Student: What is the target, and where does the binder sit?

Tutor: It is the capsid protein of Satellite tobacco necrosis virus 1. The site spans an N-terminal helix and neighbouring strands. Every structure and outcome here is computed, and none is measured.

Student: The target sequence is: MAKQQNNRRKSATMRAVKRMINTHLEHKRFALINSGNTNATAGTVQNLSNGIIQGDDINQRSGDQVRIVSHKLHVRGTAITVSQTFRFIWFRDNMNRGTTPTVLEVLNTANFMSQYNPITLQQKRFTILKDVTLNCSLTGESIKDRIINLPGQLVNYNGATAVAASNGPGAIFMLQIGDSLVGLWDSSYEAVYTDA

The starting 93-residue minibinder is: HKFEKEFKEVMNDEFLEKLALKQAKEVVSEGMDLEKVKNQIKEDFKMLVNLLIDNMKDYSKEERIEVLQDFAEEYKDKPVIKEFFENGLKLYQ

The predicted pose of the binder on its target:
Amino acid sequence: MAKQQNNRRKSATMRAVKRMINTHLEHKRFALINSGNTNATAGTVQNLSNGIIQGDDINQRSGDQVRIVSHKLHVRGTAITVSQTFRFIWFRDNMNRGTTPTVLEVLNTANFMSQYNPITLQQKRFTILKDVTLNCSLTGESIKDRIINLPGQLVNYNGATAVAASNGPGAIFMLQIGDSLVGLWDSSYEAVYTDA
Amino acid sequence: HKFEKEFKEVMNDEFLEKLALKQAKEVVSEGMDLEKVKNQIKEDFKMLVNLLIDNMKDYSKEERIEVLQDFAEEYKDKPVIKEFFENGLKLYQ
Repeated sequence: MAKQQNNRRKSATMRAVKRMINTHLEHKRFALINSGNTNATAGTVQNLSNGIIQGDDINQRSGDQVRIVSHKLHVRGTAITVSQTFRFIWFRDNMNRGTTPTVLEVLNTANFMSQYNPITLQQKRFTILKDVTLNCSLTGESIKDRIINLPGQLVNYNGATAVAASNGPGAIFMLQIGDSLVGLWDSSYEAVYTDA
Repeated sequence: HKFEKEFKEVMNDEFLEKLALKQAKEVVSEGMDLEKVKNQIKEDFKMLVNLLIDNMKDYSKEERIEVLQDFAEEYKDKPVIKEFFENGLKLYQ
């Protein structure tokens, strides 16, 4: 009786500790680089977190949820003509159901100066992590960078591969929009995370 | 109560800070916020300390040693996690 009870409580301890270590202390890393993109006057939305595909590697996930410990977005704008403005909106979609959000779901208009969409703002669908504007010019600073580091939250998935349908609640995206079809931008997204 | 106090003395703030920094350096790339990742990992190690206390408070010395040894062996390929459990065994030197 005492020996079997001790074995049961030891087994429960081992399971609890292994689960804690797996979900909090077995860190993985993901990186996504997107280079040489043209400034977009109507805007584009880049998928970020769906790049963490299901599998066994250090840049993958075991299941359908990850816990982001920290993530970093690095954005760069490069002026080609006299000047260009680049806007980058790093955001979380709390209500994602396997889609890439459209520019008009995030912004009220397809314009680099637009306010947020009042409907989705009222719904609290999106969490704006950072909203960055870079003004680059050939006569001033033609290349500008911004690096943002933030803690993360849970990200859920509805599928195993790097497609829009795999996104779930908490998926991470970046919207790029600018004042002209000229100018180049680059981005780098990195996350340190655990399986949840 | 005696186990909790003694275990926390071995798993003190300086030791957990050192471990968290080691782990953070292994997982962050150049340009990521090392300090923020370290701070989160340190808090996670503190959670692990409390979990071990809660689960082993009614264990005998021999049972606690066995659990700590088993985990050090389980995580022998993850040096920072292994070091955490080996440090706990110092309580019983």

What does the binder mutation N55→E do?

Tutor: It ranks level with the template, meaning the best design so far. In helix 3, asparagine rests against target T13. Glutamate adds a hydrogen bond there without evident benefit, so N55 stays.

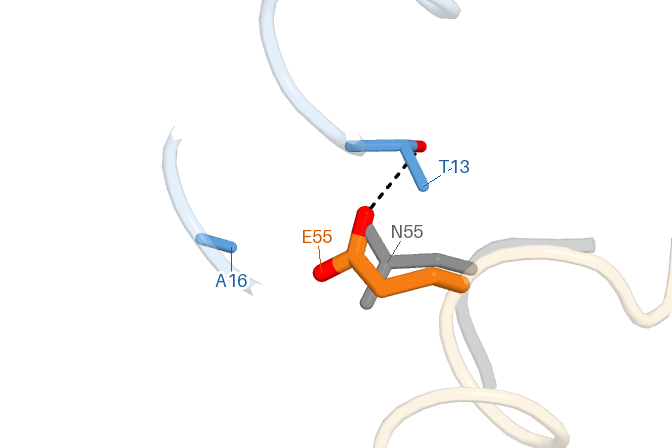
N55→E beside target T13 and A16, with the old side chain gray, the new one orange and target residues blue. In every panel, a dashed line is a polar contact in that particular model; the text follows the consensus of the predictions, so the two can differ.

Student: And Y59→F?

Tutor: It is predicted to be harmless. This loop tyrosine hydrogen-bonds to target T13 and the backbone of R9 and K10. Phenylalanine lacks the hydroxyl but touches all three, which may compensate. The template keeps Y59.

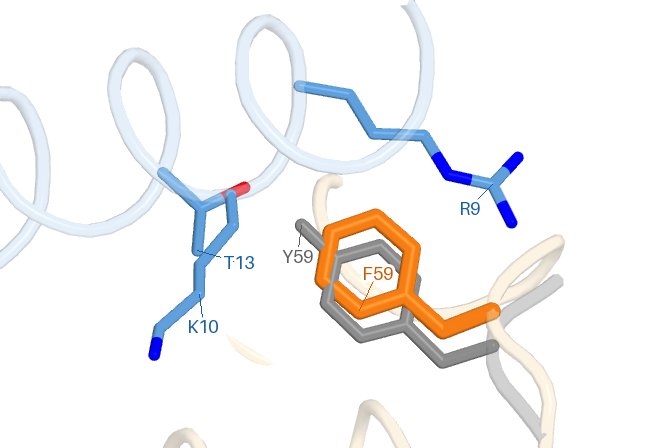
Y59→F with target R9, K10 and T13.

Student: How does Q23→R fare?

Tutor: Predicted affinity is higher. In helix 2, both residues hydrogen-bond to target H27 and the L25 backbone. The longer arginine also lies against H27, a plausible source of the gain. R23 enters the template.

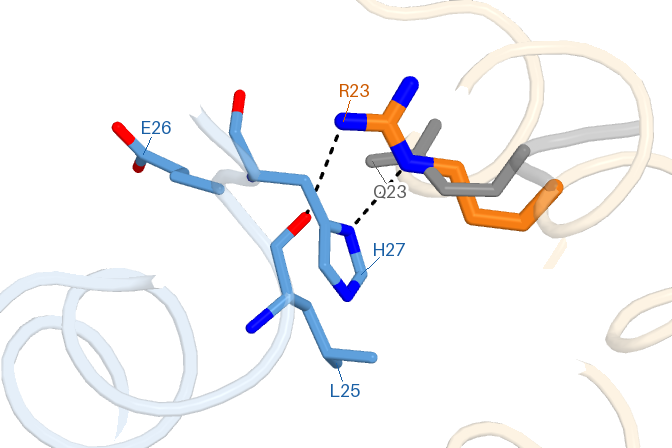
Q23→R near target L25, E26 and H27.

Student: What about V27→I + F71→L?

Tutor: The pair ranks worse and is dropped. In helix 2, isoleucine keeps valine's contacts with target H27, R29 and V192. In helix 4, leucine retains target M14 and V17 but loses K18. This trial cannot apportion the blame.

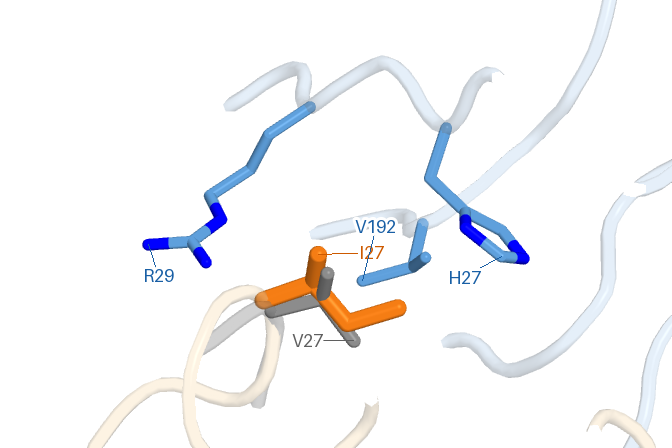
V27→I among target H27, R29 and V192.

Student: What happens with K36→Q?

Tutor: It is predicted to be advantageous. This helix 3 lysine has no consistent partner in the template. Glutamine hydrogen-bonds to target S70 and the V69 backbone, and touches P151. Its amide both donates and accepts hydrogen bonds, which probably suits this strand. Q36 is carried forward.

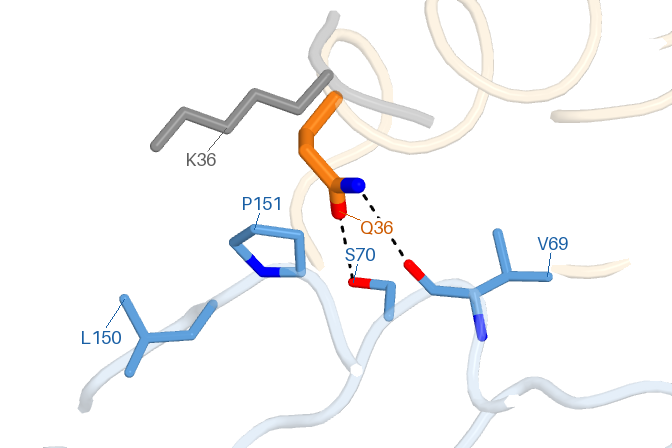
K36→Q with target V69, S70, L150 and P151.

Student: And N55→E + D70→N?

Tutor: Predicted affinity is essentially unchanged, so neither is adopted. Position 55 keeps its contacts with target T13. Position 70, in helix 4, trades a salt bridge to target K10 for packing against M14, suggesting that bridge is dispensable.

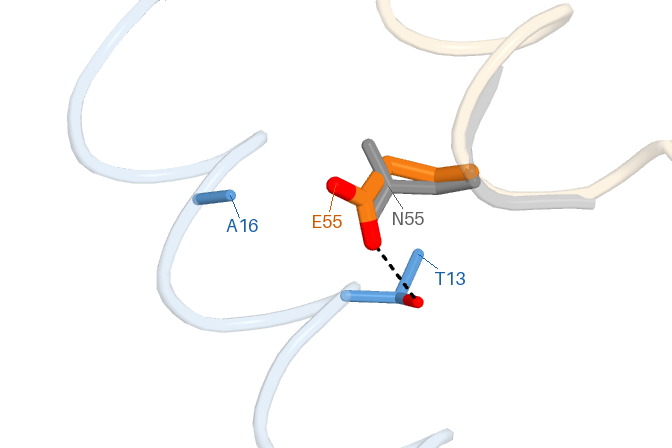
N55→E near target T13 and A16.

Student: How about V27→E + D44→Y?

Tutor: Together they are predicted to be severely damaging, and are discarded. In helix 3, tyrosine gives up aspartate's salt bridge with target R67 and lies against M20 and H24. Binder E27 pairs with R67 instead, losing valine's contact with target V192, and the binder shifts. Relocating the negative charge may drive that shift, but neither mutation is isolated.

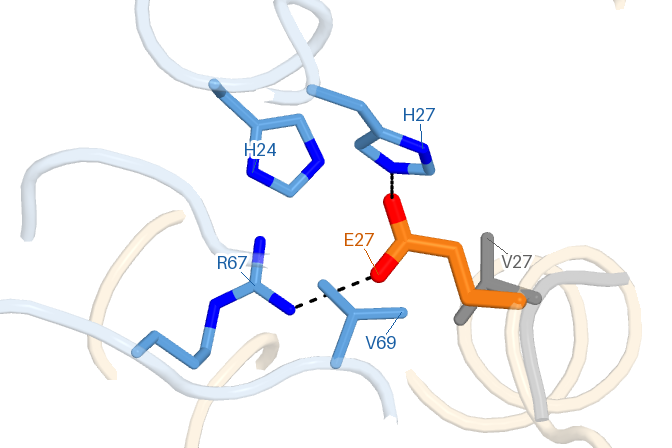
V27→E with target H24, H27, R67 and V69, the old binder overlaid on the new pose.

Student: What does Q36→F + Y59→F do?

Tutor: It ranks far worse, so the template stands. F36 touches target N149, L150 and P151, but cannot make glutamine's hydrogen bonds to V69 and S70. F59 also loses hydrogen bonds, retaining only packing against target R9. Since Y59→F alone is tolerated on the starting design, position 36 is the likelier cause.

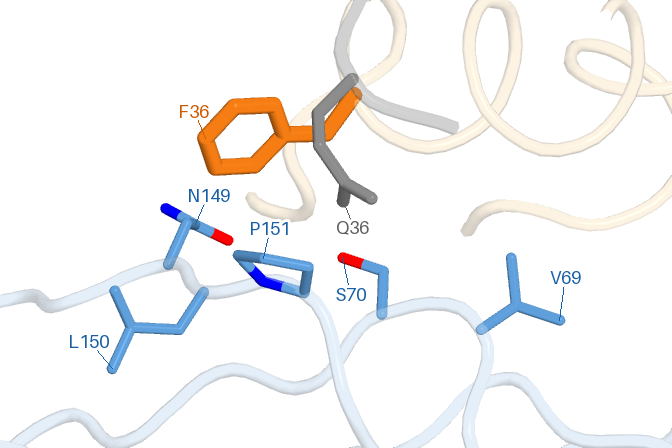
Q36→F beside target V69, S70 and N149 to P151.

Student: And I81→L?

Tutor: It is predicted to be tolerated, but is not kept. Either helix 5 side chain meets target I21, so this hydrophobic contact seems indifferent to branching.

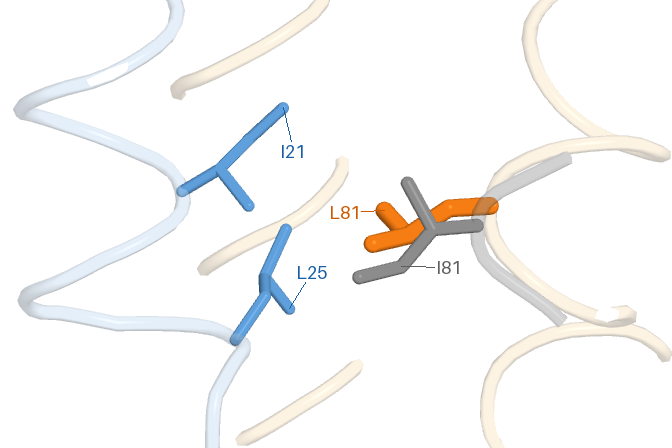
I81→L near target I21 and L25.

Student: What about L48→V?

Tutor: The ranking hardly moves, and L48 stays. Leucine in helix 3 rests on target M20, whereas the shorter valine only grazes V17, M20, I21 and L25. Binder D44 and M47 gain contacts nearby, perhaps offsetting the loss.

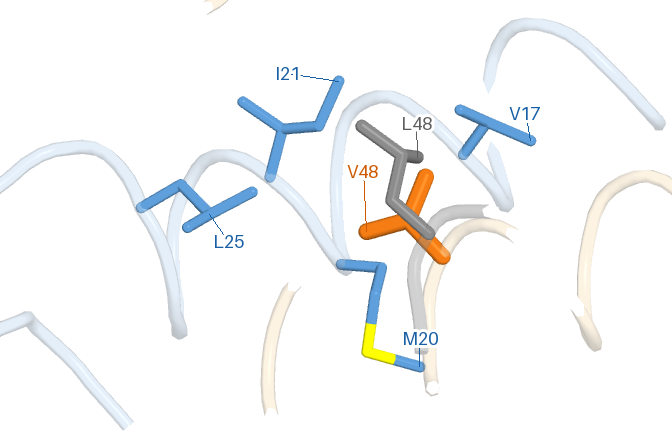
L48→V facing target V17, M20, I21 and L25.

Student: How does R23→L + M32→F fare?

Tutor: The pair is predicted to be helpful, and both join the template. Leucine replaces arginine's hydrogen bonds with packing against target H27. In the loop, phenylalanine covers target S70, H71, E190 and V192, as methionine does, and adds K72. A rigid ring may fit these strands better, though the credit belongs to the pair.

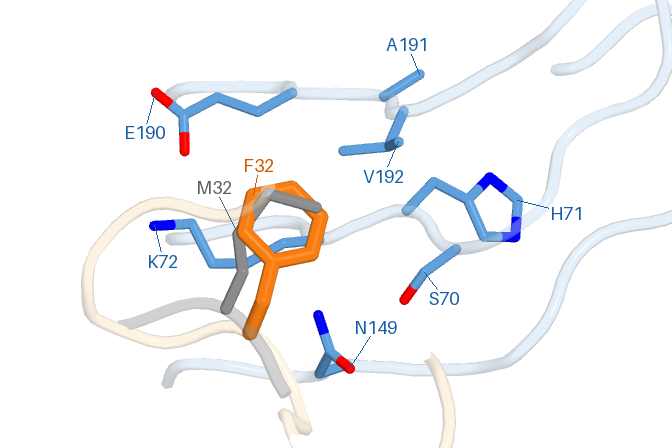
M32→F with target residues including S70, H71, K72, E190 and V192.

Student: And L23→N?

Tutor: It ranks about the same, leaving L23 in place. Asparagine only brushes target H27, where leucine packs, so that contact seems to matter little in this template.

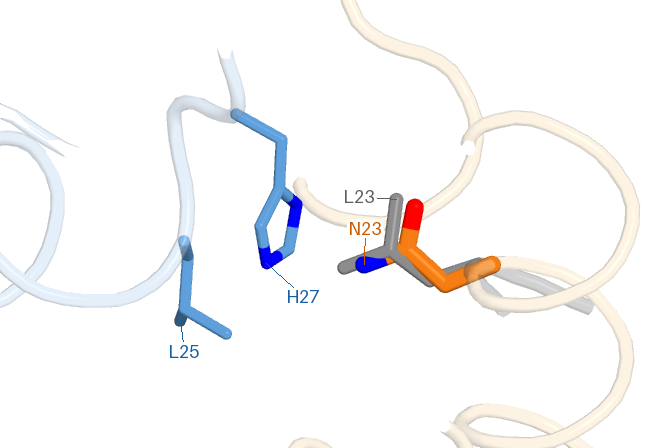
L23→N beside target L25 and H27.

Student: What does V27→I do alone?

Tutor: Predicted affinity is lower, so V27 stays. Both residues touch target H27 and V192 and hydrogen-bond through their backbone to R29. These contacts don't explain the drop, though the extra carbon might crowd the site.

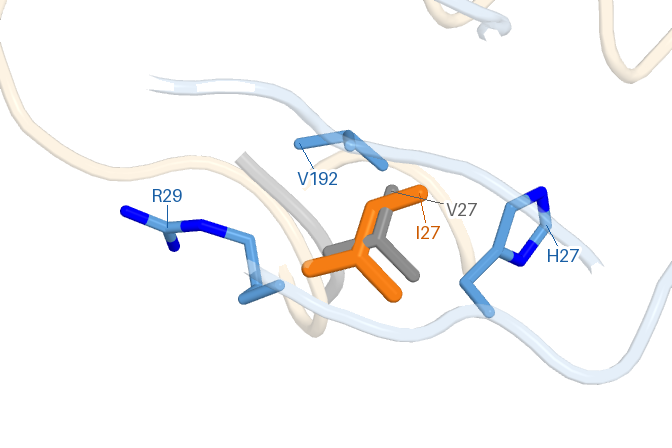
V27→I with target H27, R29 and V192.

Student: And V27→I + F71→L on this template?

Tutor: It is again predicted to be harmful and is set aside. I27 retains valine's partners, while L71 loses phenylalanine's reach to target K18. Because V27→I ranks worse alone, any cost of F71→L remains unknown.

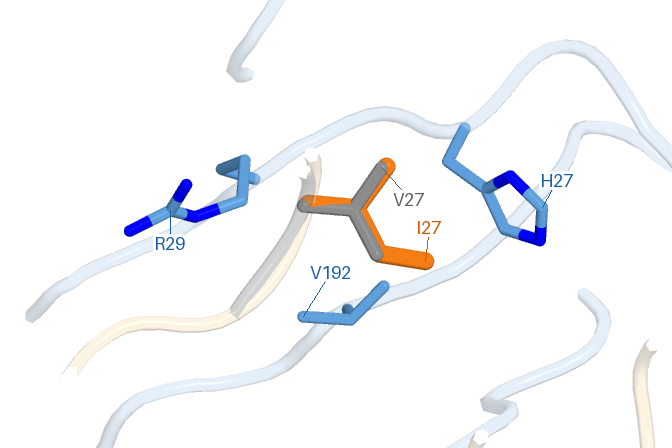
V27→I near target H27, R29 and V192.

Student: What happens with F32→V?

Tutor: Predicted affinity is much lower, so F32 remains. Valine makes a backbone hydrogen bond to target N149 but forfeits the ring's packing against S70, H71, K72, E190 and V192. It is probably too short to span that surface.

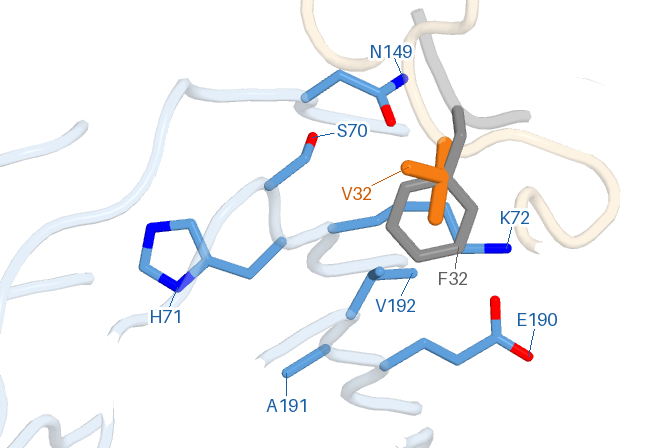
F32→V with target residues including S70, K72, N149, E190 and V192.

Student: And Y59→F on this template?

Tutor: It is again predicted to be tolerated, without displacing Y59. The hydrogen bonds to target R9, K10 and T13 go, but the ring lies against R9 and K10. The hydroxyl appears optional, which further implicates Q36→F in the earlier pair.

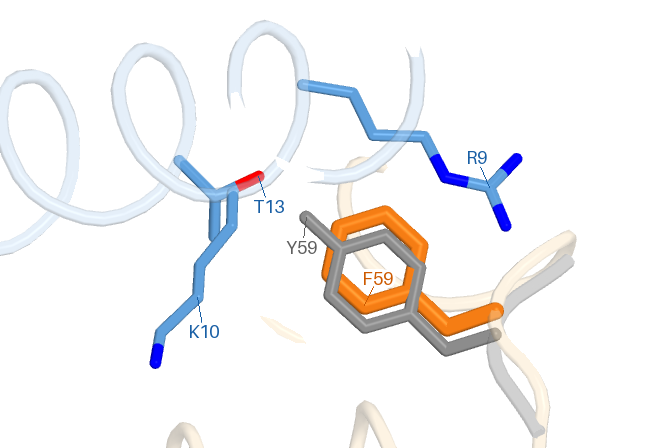
Y59→F beside target R9, K10 and T13.

Student: Which design is best overall?

Tutor: The one carrying Q23→L + M32→F + K36→Q. It ranks far better than the start, and its interface is predicted with confidence. Its sequence is: HKFEKEFKEVMNDEFLEKLALKLAKEVVSEGFDLEQVKNQIKEDFKMLVNLLIDNMKDYSKEERIEVLQDFAEEYKDKPVIKEFFENGLKLYQ

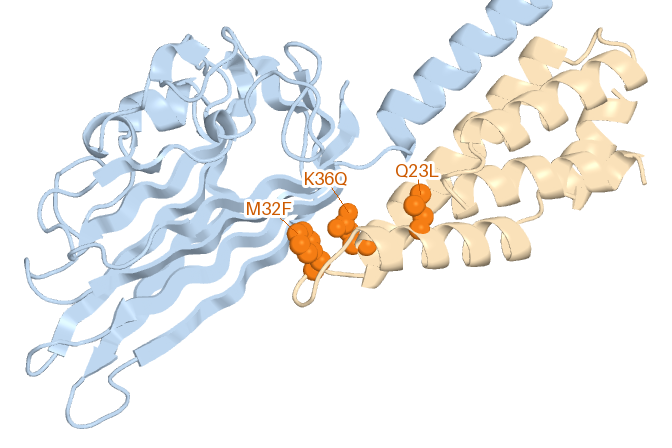
The final complex, with the target pale blue, the binder pale orange and side chains that differ from the start as orange spheres.

Student: So what does this target want from a binder?

Tutor: The predictions are most selective at the target's strands. They favor a large hydrophobic side chain at binder position 32, such as phenylalanine, covering target S70 to K72, E190 and V192. At 36 they favor glutamine, hydrogen-bonding to target V69 and S70. At 27 they favor compact valine against target H27 and V192.

Along the target helix, the modelled binder sets hydrophobic M47, L48, L51, F71 and I81 against a face formed by M14, V17, M20 and I21. Its acidic residues pair with target R9, K10 and K18, and with nearby R67. Binder positions 23, 48, 55, 59, 70 and 81 accept the substitutions tried.

The predictions argue against shrinking binder position 32 to valine, enlarging 27 to isoleucine, combining glutamate at 27 with tyrosine at 44, and probably replacing the amide at 36 with an aromatic ring.